The surface this binder covers is a set of beta strands and adjoining loops on PCu(A)C, a copper chaperone from Idiomarina. It offers methionines and aromatic rings, interspersed with polar side chains and exposed backbone. The binder is a helical miniprotein of 70 residues.

Target sequence: MRTLLAGIFTLLMTSTVYADVVTFSEGWARESIPGAENGAAYGKLANPSQEVLIIKGVSGSVADKVEVHTHVMTDGMMSMQQVKALELPPNEQITFEPGSYHFMLFGLLSPLKSGQSFDLQLHFTNGETQPVTIRVK

Starting binder sequence: LEELVDEKVNEAIRELEEDLSRGYEFLARELGEEGMALFEIIYASRQKNYEKYREAFREAFRRALRRRFQ

Folding the sequences together gives this model.
């Protein structure tokens, strides 16, 4: 009786693990500028689902605050602006790269060093969260 | 080599201090992707602590240039 229960229990535990909300790949950050408290991170996001996904926030234990930013050109003036709600339509990819979308890391708790890795947490409007991995280079 | 690197570092800092859009274009032209990534960090830091970080920015840019020329 105990052996049958153990087998059933194992099957139930494996069935509760689900895939990520988005596909994230090629996560990287530049090593810190000495004395600077801020950093930036990048990577590729893909929505493999048939639903519009909306990222409403990002967090990570490496920094006080994490925001999605992009470059905006207004009247020939470049600025960086926060994207408070990032829409990712079905089957689309958004590339986070220098000069485009990026994760701004405000108030780094310690310098980012080449060879380290850390996670950011993506927060979706549907209540889900997802870790994404960043490698420092 | 080092004299050229120093000249470009000085020019980058001058451009960033005079006109952020020109500073961005300079960093992107000279260093490509790495220059754009440096700018994004500099932009986030510039309002509050730029004077504190100015020499660190010079050194980060200098190191990036050396890698590009080697």
């Amino acid at each position: 009786m105990r052996t049958l229960l153990a087998g059933i229990f194992t099957l139930l535990m494996t069935s509760t693990v689900y895939a990520d909300v988005v596909t994230f790949s090629e996560g990287w950050a530049r090593e810190s500028i000495p004395g600077a408290e801020n950093g930036a991170a990048y990577g590729k996001l893909a929505n493999p689902s048939q639903e519009v996904l909306i990222i409403k926030g990002v967090s990570g234990s490496v920094a006080d605050k994490v925001e999605v930013h992009t470059h905006v050109m207004t009247d020939g003036m470049m600025s960086m602006q926060q994207v408070k709600a990032l829409e990712l339509p079905p089957n689309e990819q958004i590339t986070f790269e220098p000069g485009s979308y990026h994760f701004m890391l405000f108030g780094l708790l310690s310098p980012l060093k080449s060879g380290q890795s850390f996670d950011l947490q993506l927060h979706f409007t549907n209540g889900e969260t997802q870790p994404v991995t960043i490698r420092v280079k | 080599l080092e004299e050229l690197v120093d000249e470009k570092v000085n020019e980058a800092i001058r451009e960033l201090e005079e006109d952020l859009s020109r500073g961005y274009e300079f960093l992107a032209r000279e260093l490509g992707e790495e220059g754009m990534a440096l700018f994004e960090i500099i932009y986030a830091s510039r309002q509050k602590n730029y004077e504190k970080y100015r020499e660190a920015f010079r050194e980060a840019f200098r190191r990036a240039l050396r890698r590009r020329f080697q």

Every structure and binding effect described here is computed, with nothing measured.

At the start, helix 3 makes most of the contacts, placing binder E40 against target Y42 and H71. Helix 2 lies by target M78, and helix 4 by the target loop from I33 to E37. Each design modifies the working design, meaning the best so far. Residues belong to the binder unless identified as the target's.

M36T/A56L gives a far poorer predicted binder than the start, with no reliable placement on the target. M36 lies against target P98 and G99, while A56 only grazes target I33 and P34. Threonine may be too short or leucine too bulky, but the two effects cannot be separated.

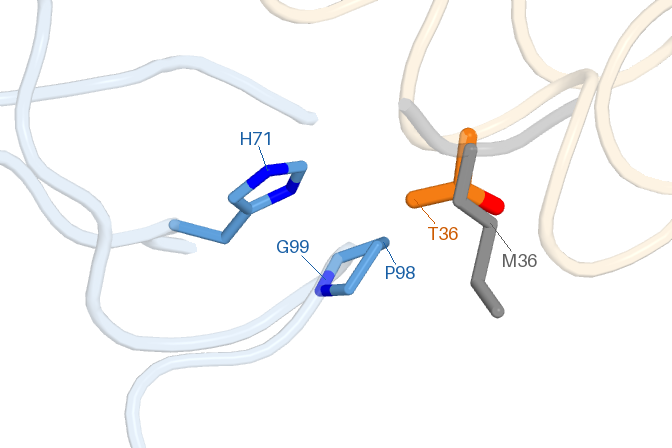
M36T is shown near target H71, P98 and G99, with the old side chain gray, the new one orange and target residues blue. The close-ups each come from a single predicted structure, whose polar contacts are dashed; only those that persist from model to model count as bonds in the text.

With E40K, predicted binding is also far poorer, and the bound arrangement is uncertain. The glutamate hydrogen-bonds to target Y42, H71 and the backbone of G99. Lysine reverses the charge and cannot accept hydrogen bonds, which probably makes it a mismatch here.

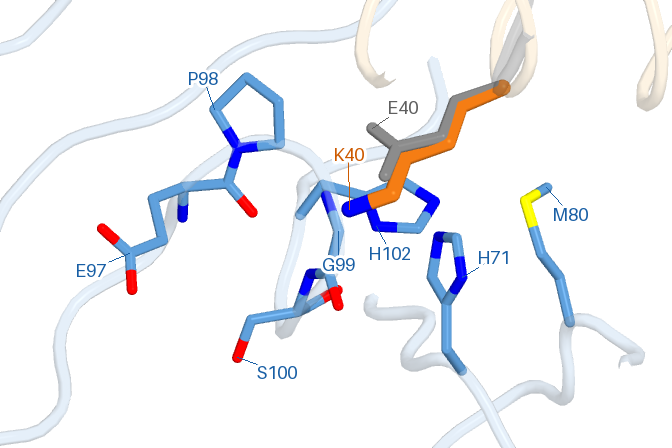
E40K is laid onto the earlier pose, beside target H71, G99 and H102.

E25Q/A56T makes a better predicted binder and becomes the working design. The larger T56 rests against target I33, and Q25 brushes target M73 where E25 has no steady partner. K52 gains a hydrogen bond to the target's G35 backbone, and Y53 replaces F57 against target I33. A snugger fit along this loop is plausible, though either substitution could contribute.

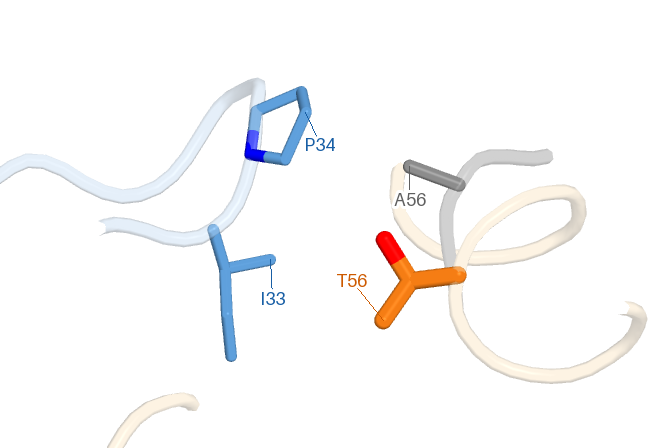
A56T appears with target I33 and P34, the old binder laid onto the new pose.

The Y43F/S45G design is a poorer predicted binder. Y43 leans on target M80, whereas F43 finds no lasting contact. Loop position 45 trades a light touch on target N38 for one on target M80, and the A44 backbone loses its hydrogen bond to target N38. Glycine's flexibility may loosen the end of helix 3.

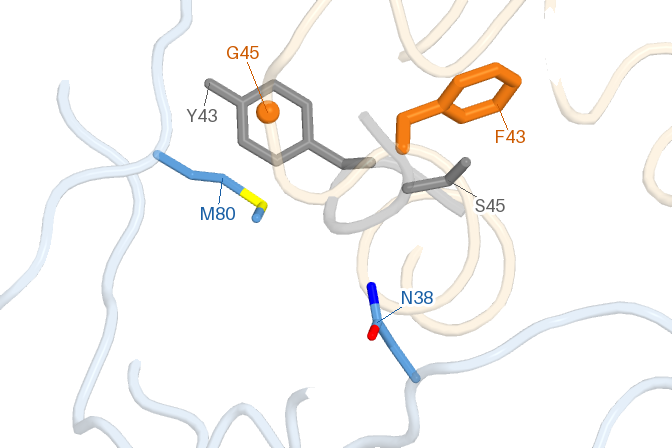
Y43F/S45G is shown with target N38 and M80.

E40Y/T56W yields a much poorer predicted binder, with no dependable complex. Large rings replace both the hydrogen-bonding glutamate and the small threonine beside target I33, so lost polar bonds and crowding are both possible causes.

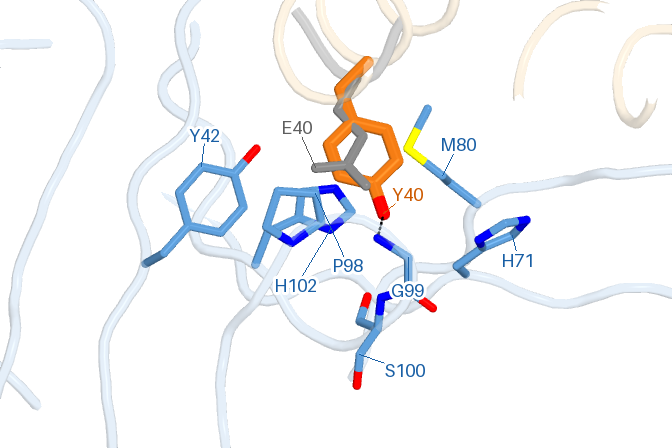
E40Y is shown among target Y42, H71, M80 and H102.

Predicted binding is far poorer for S21Y/I41Q/S45K too. In the working design, S21 hydrogen-bonds to the target's M78 backbone, I41 covers target I33 and G39, and S45 skims target N38. The variant cannot be placed reliably, perhaps because tyrosine crowds a close approach or glutamine puts a polar group on a hydrophobic patch.

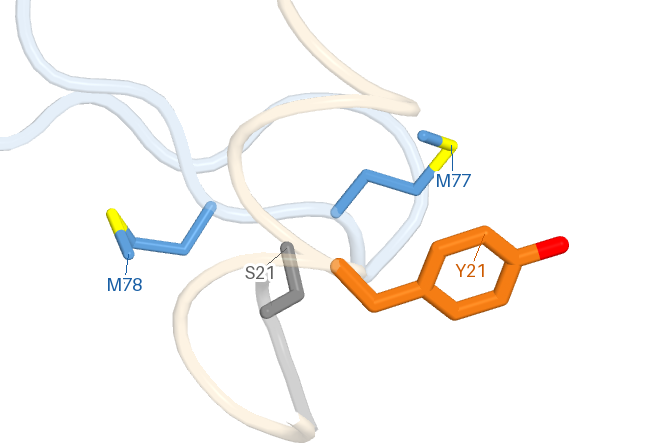
S21Y is laid onto the earlier pose beside target M77 and M78.

Y43K/K52N/Y53A is a far poorer predicted binder, again without a clear docking position. It removes the ring on target M80, the ring on target I33 and A36, and the lysine bonded to the target's G35 backbone. Losing these supports together probably costs too much.

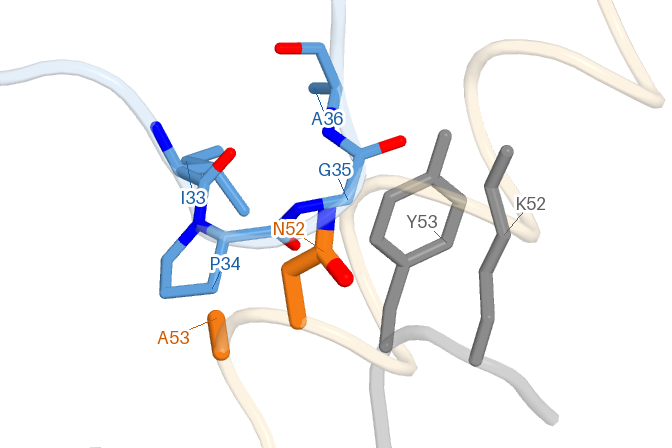
Y53A and K52N are laid onto the earlier pose along target I33 to A36.

E34D/F39E produces a much poorer predicted binder. D34 turns a glancing contact with target R30 into a salt bridge. F39 lies on target M78 and M80, but E39 instead hydrogen-bonds to target H71 and the G99 backbone, E40's partners in the working design. The binder shifts, separating Y24 from target H71 and I41 from target I33. New polar bonds apparently fail to repay the disturbed packing.

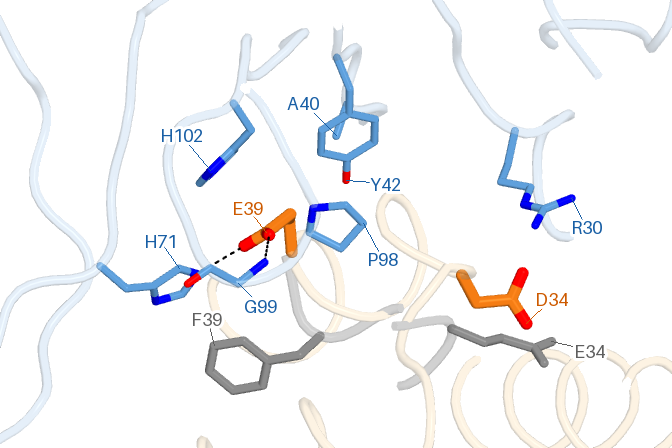
F39E and E34D are shown with target R30, H71, G99 and H102.

E17R/M36Q/A44T gives a better predicted binder, and all three substitutions carry forward. Position 17 still has no steady target contact, and Q36 keeps methionine's place on target P98 and G99. A44 bonds to target N38 through its backbone, while T44 offers that residue a side-chain hydroxyl. Nearby, Y43 gains a hydrogen bond to target H69 and contact with target M104. These changes may explain the gain, although no substitution is tested alone.

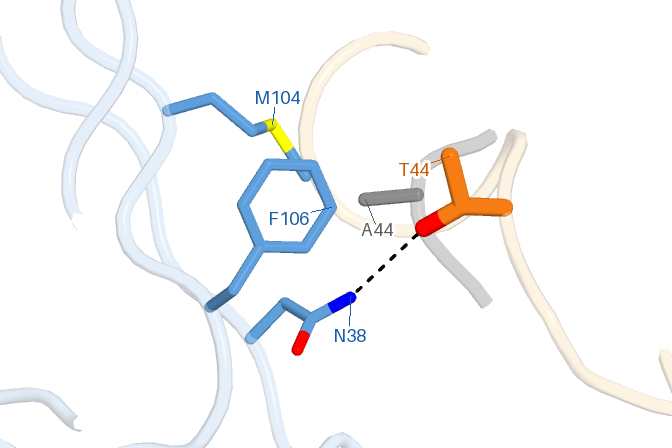
A44T is shown beside target N38, M104 and F106.

On its own, Y43F makes a poorer predicted binder. The ring still meets target M80 but loses target M104 and the hydrogen bond to target H69, suggesting that the hydroxyl is useful in this design.

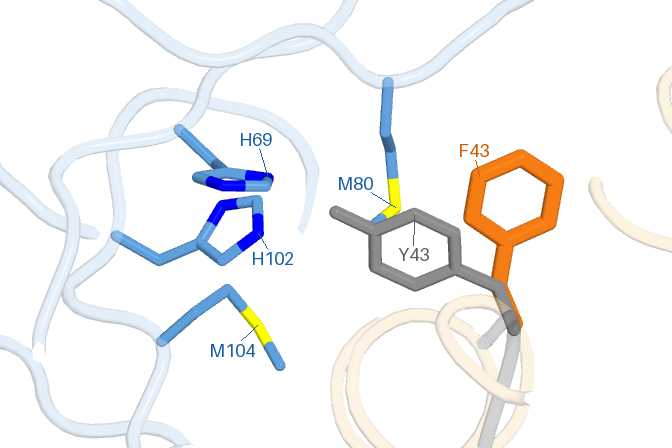
Y43F is shown with target H69, M80 and M104.

Y24F is likewise a poorer predicted binder. Phenylalanine keeps tyrosine's contacts with target H71 and M78 and adds target G99, so local packing does not explain the result. The cost may be indirect, since Y43 lets go of target H69 and M104.

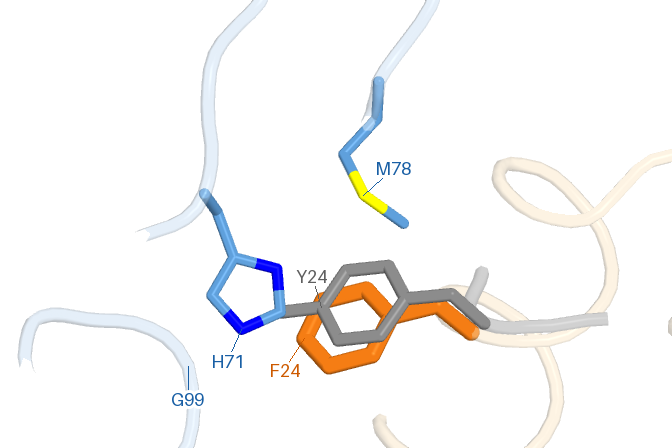
Y24F is shown against target H71, M78 and G99.

The single substitution E40Q leaves a far poorer predicted binder. Glutamine fills the same site and still bonds to target Y42, but its other hydrogen bonds move from target H71 and the G99 backbone to target H102 and the S100 backbone. Since size hardly changes, the site seems to need the carboxylate's charge or its paired acceptor oxygens.

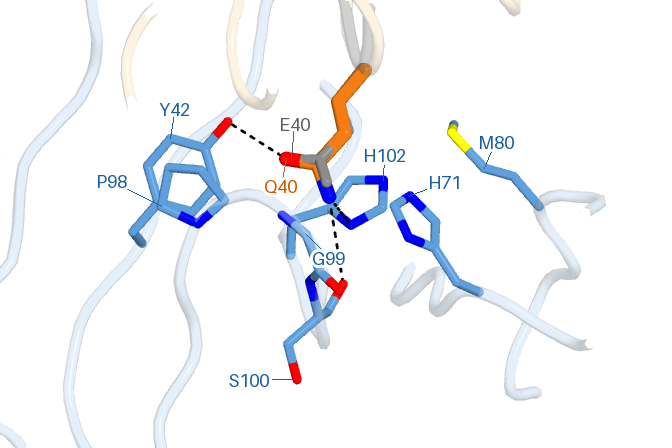
E40Q is shown among target Y42, H71, G99, S100 and H102.

For Q36T/I42V/Y53F, predicted binding is much poorer. T36 reaches target P98 but no longer G99, and position 42 remains marginal. F53 loses tyrosine's hold on target I33 and A36, while K52 loses its bond to target G35. Despite new contacts elsewhere, these modest substitutions appear to weaken two separate patches.

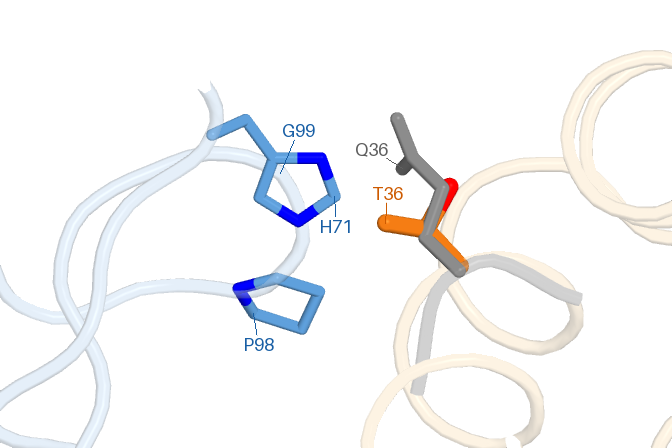
Q36T is shown near target H71, P98 and G99.

D19M/Y24T/Y43L also gives a far poorer predicted binder. Position 19 loses a faint contact with target M77, T24 lacks tyrosine's reach to target H71 and M78, and L43 retains only target M80. S21 and F39 also leave target M78, so uncovering that methionine is a likely contributor.

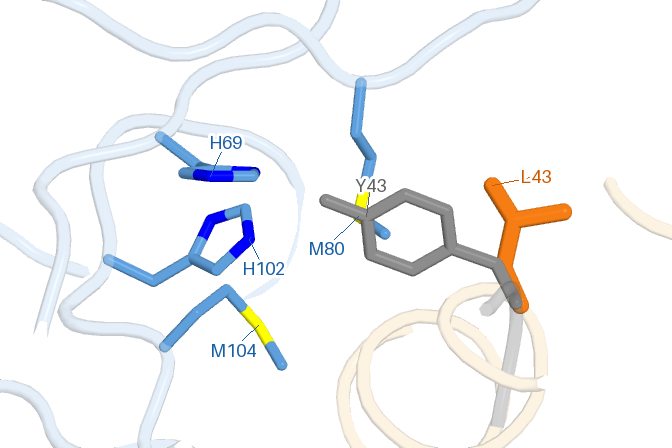
Y43L is shown with target H69, M80 and M104.

I41W/I42Y/T56R is a much poorer predicted binder, with no trustworthy bound structure. All three original residues sit on or near target I33, and all three replacements are larger. They may overfill the space around this loop.

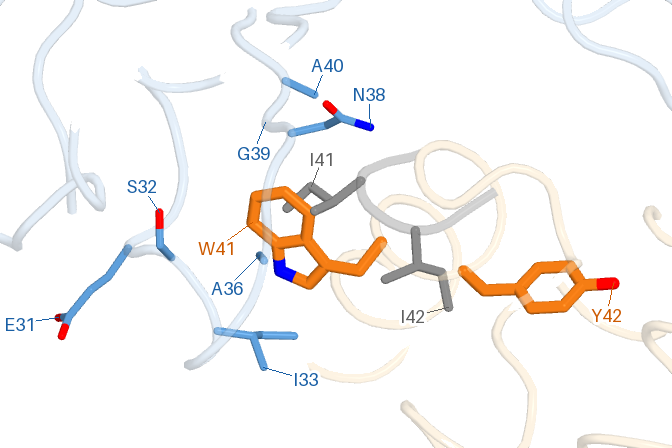
I41W and I42Y are shown near target I33, N38 and G39.

L20P makes a better predicted binder and is kept. Leucine only grazes target M78, and proline has no steady contact. E40 regains target M80 and I41 adds target A40, but Y43 loses target H69, M80 and M104. The contacts do not clearly explain the gain; proline may favorably restrict the backbone near the start of helix 2.

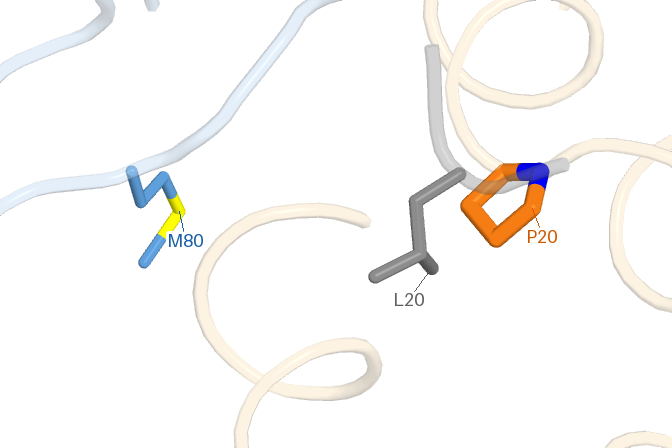
L20P is shown with target M80.

With L38D/R46I, the design is a poorer predicted binder. D38 still touches target I33, though a carboxylate suits that hydrophobic partner less than leucine does. I46 gives up arginine's salt bridge and backbone hydrogen bond to target E37, and S21 and Y24 lose target M78. Either substitution could be responsible.

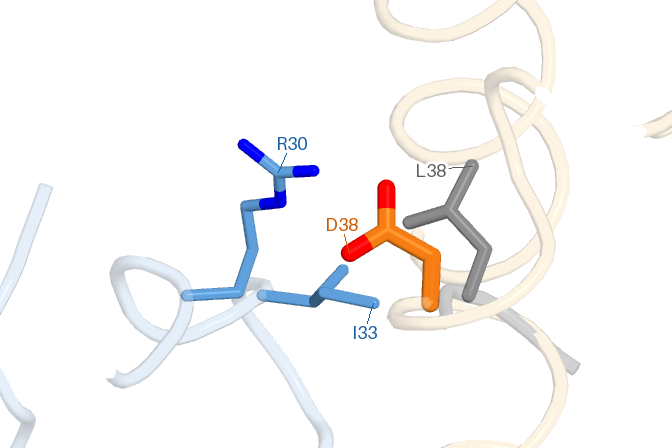
L38D is shown beside target R30 and I33.

L38E/F39W/R46N results in a far poorer predicted binder whose position on the target is unresolved. It puts a charge where leucine meets target I33, enlarges the ring on target M80 and removes the positive partner of target E37. Each could plausibly hurt.

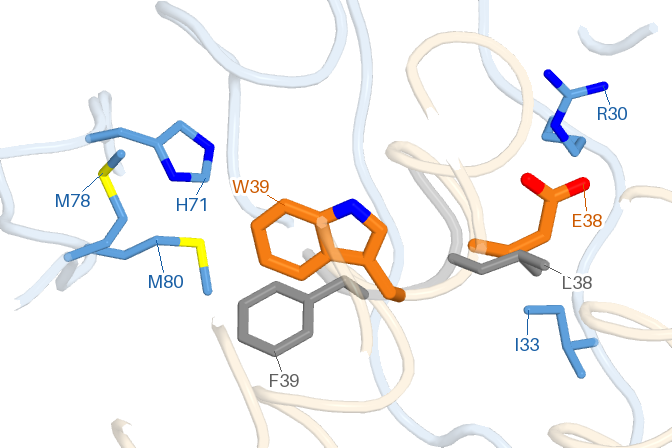
F39W and L38E are shown with target I33, M78 and M80.

The best design overall carries E17R/L20P/E25Q/M36Q/A44T/A56T. It is a far better predicted binder than the start, and its interface is modelled with confidence.

Final binder sequence: LEELVDEKVNEAIRELREDPSRGYQFLARELGEEGQALFEIIYTSRQKNYEKYRETFREAFRRALRRRFQ

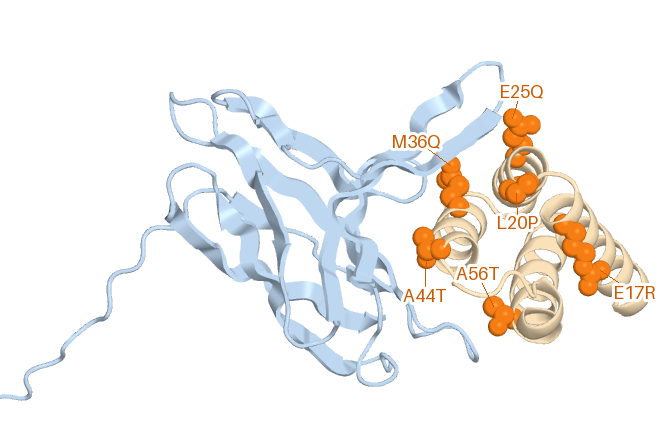
The final complex shows the target in pale blue and the binder in pale orange, with side chains that differ from the start as orange spheres.

The predictions most clearly favor glutamate at binder position 40, bonded to target Y42, H71 and the G99 backbone; even glutamine is a poor substitute. Around target I33, they favor medium-sized hydrophobic residues at 38 and 41, tyrosine at 53 and a compact threonine at 56. Polar support comes from T44, R46 and K52, which meet target N38, E37 and the G35 backbone respectively. Position 36 seems to need enough length to span target P98 and G99, as methionine and glutamine do. Apart from E40, these preferences rest on combined substitutions and are less certain.

Near the target's methionines, the favored arrangement has a small hydrogen-bonding S21 and aromatic Y24 and F39. Tyrosine outperforms phenylalanine at both 24 and 43, although Y43's contacts do not persist with the favorable proline at 20. The predictions argue against bulky replacements or new charges around target I33, a second carboxylate at 39, and substitutions that uncover target M78.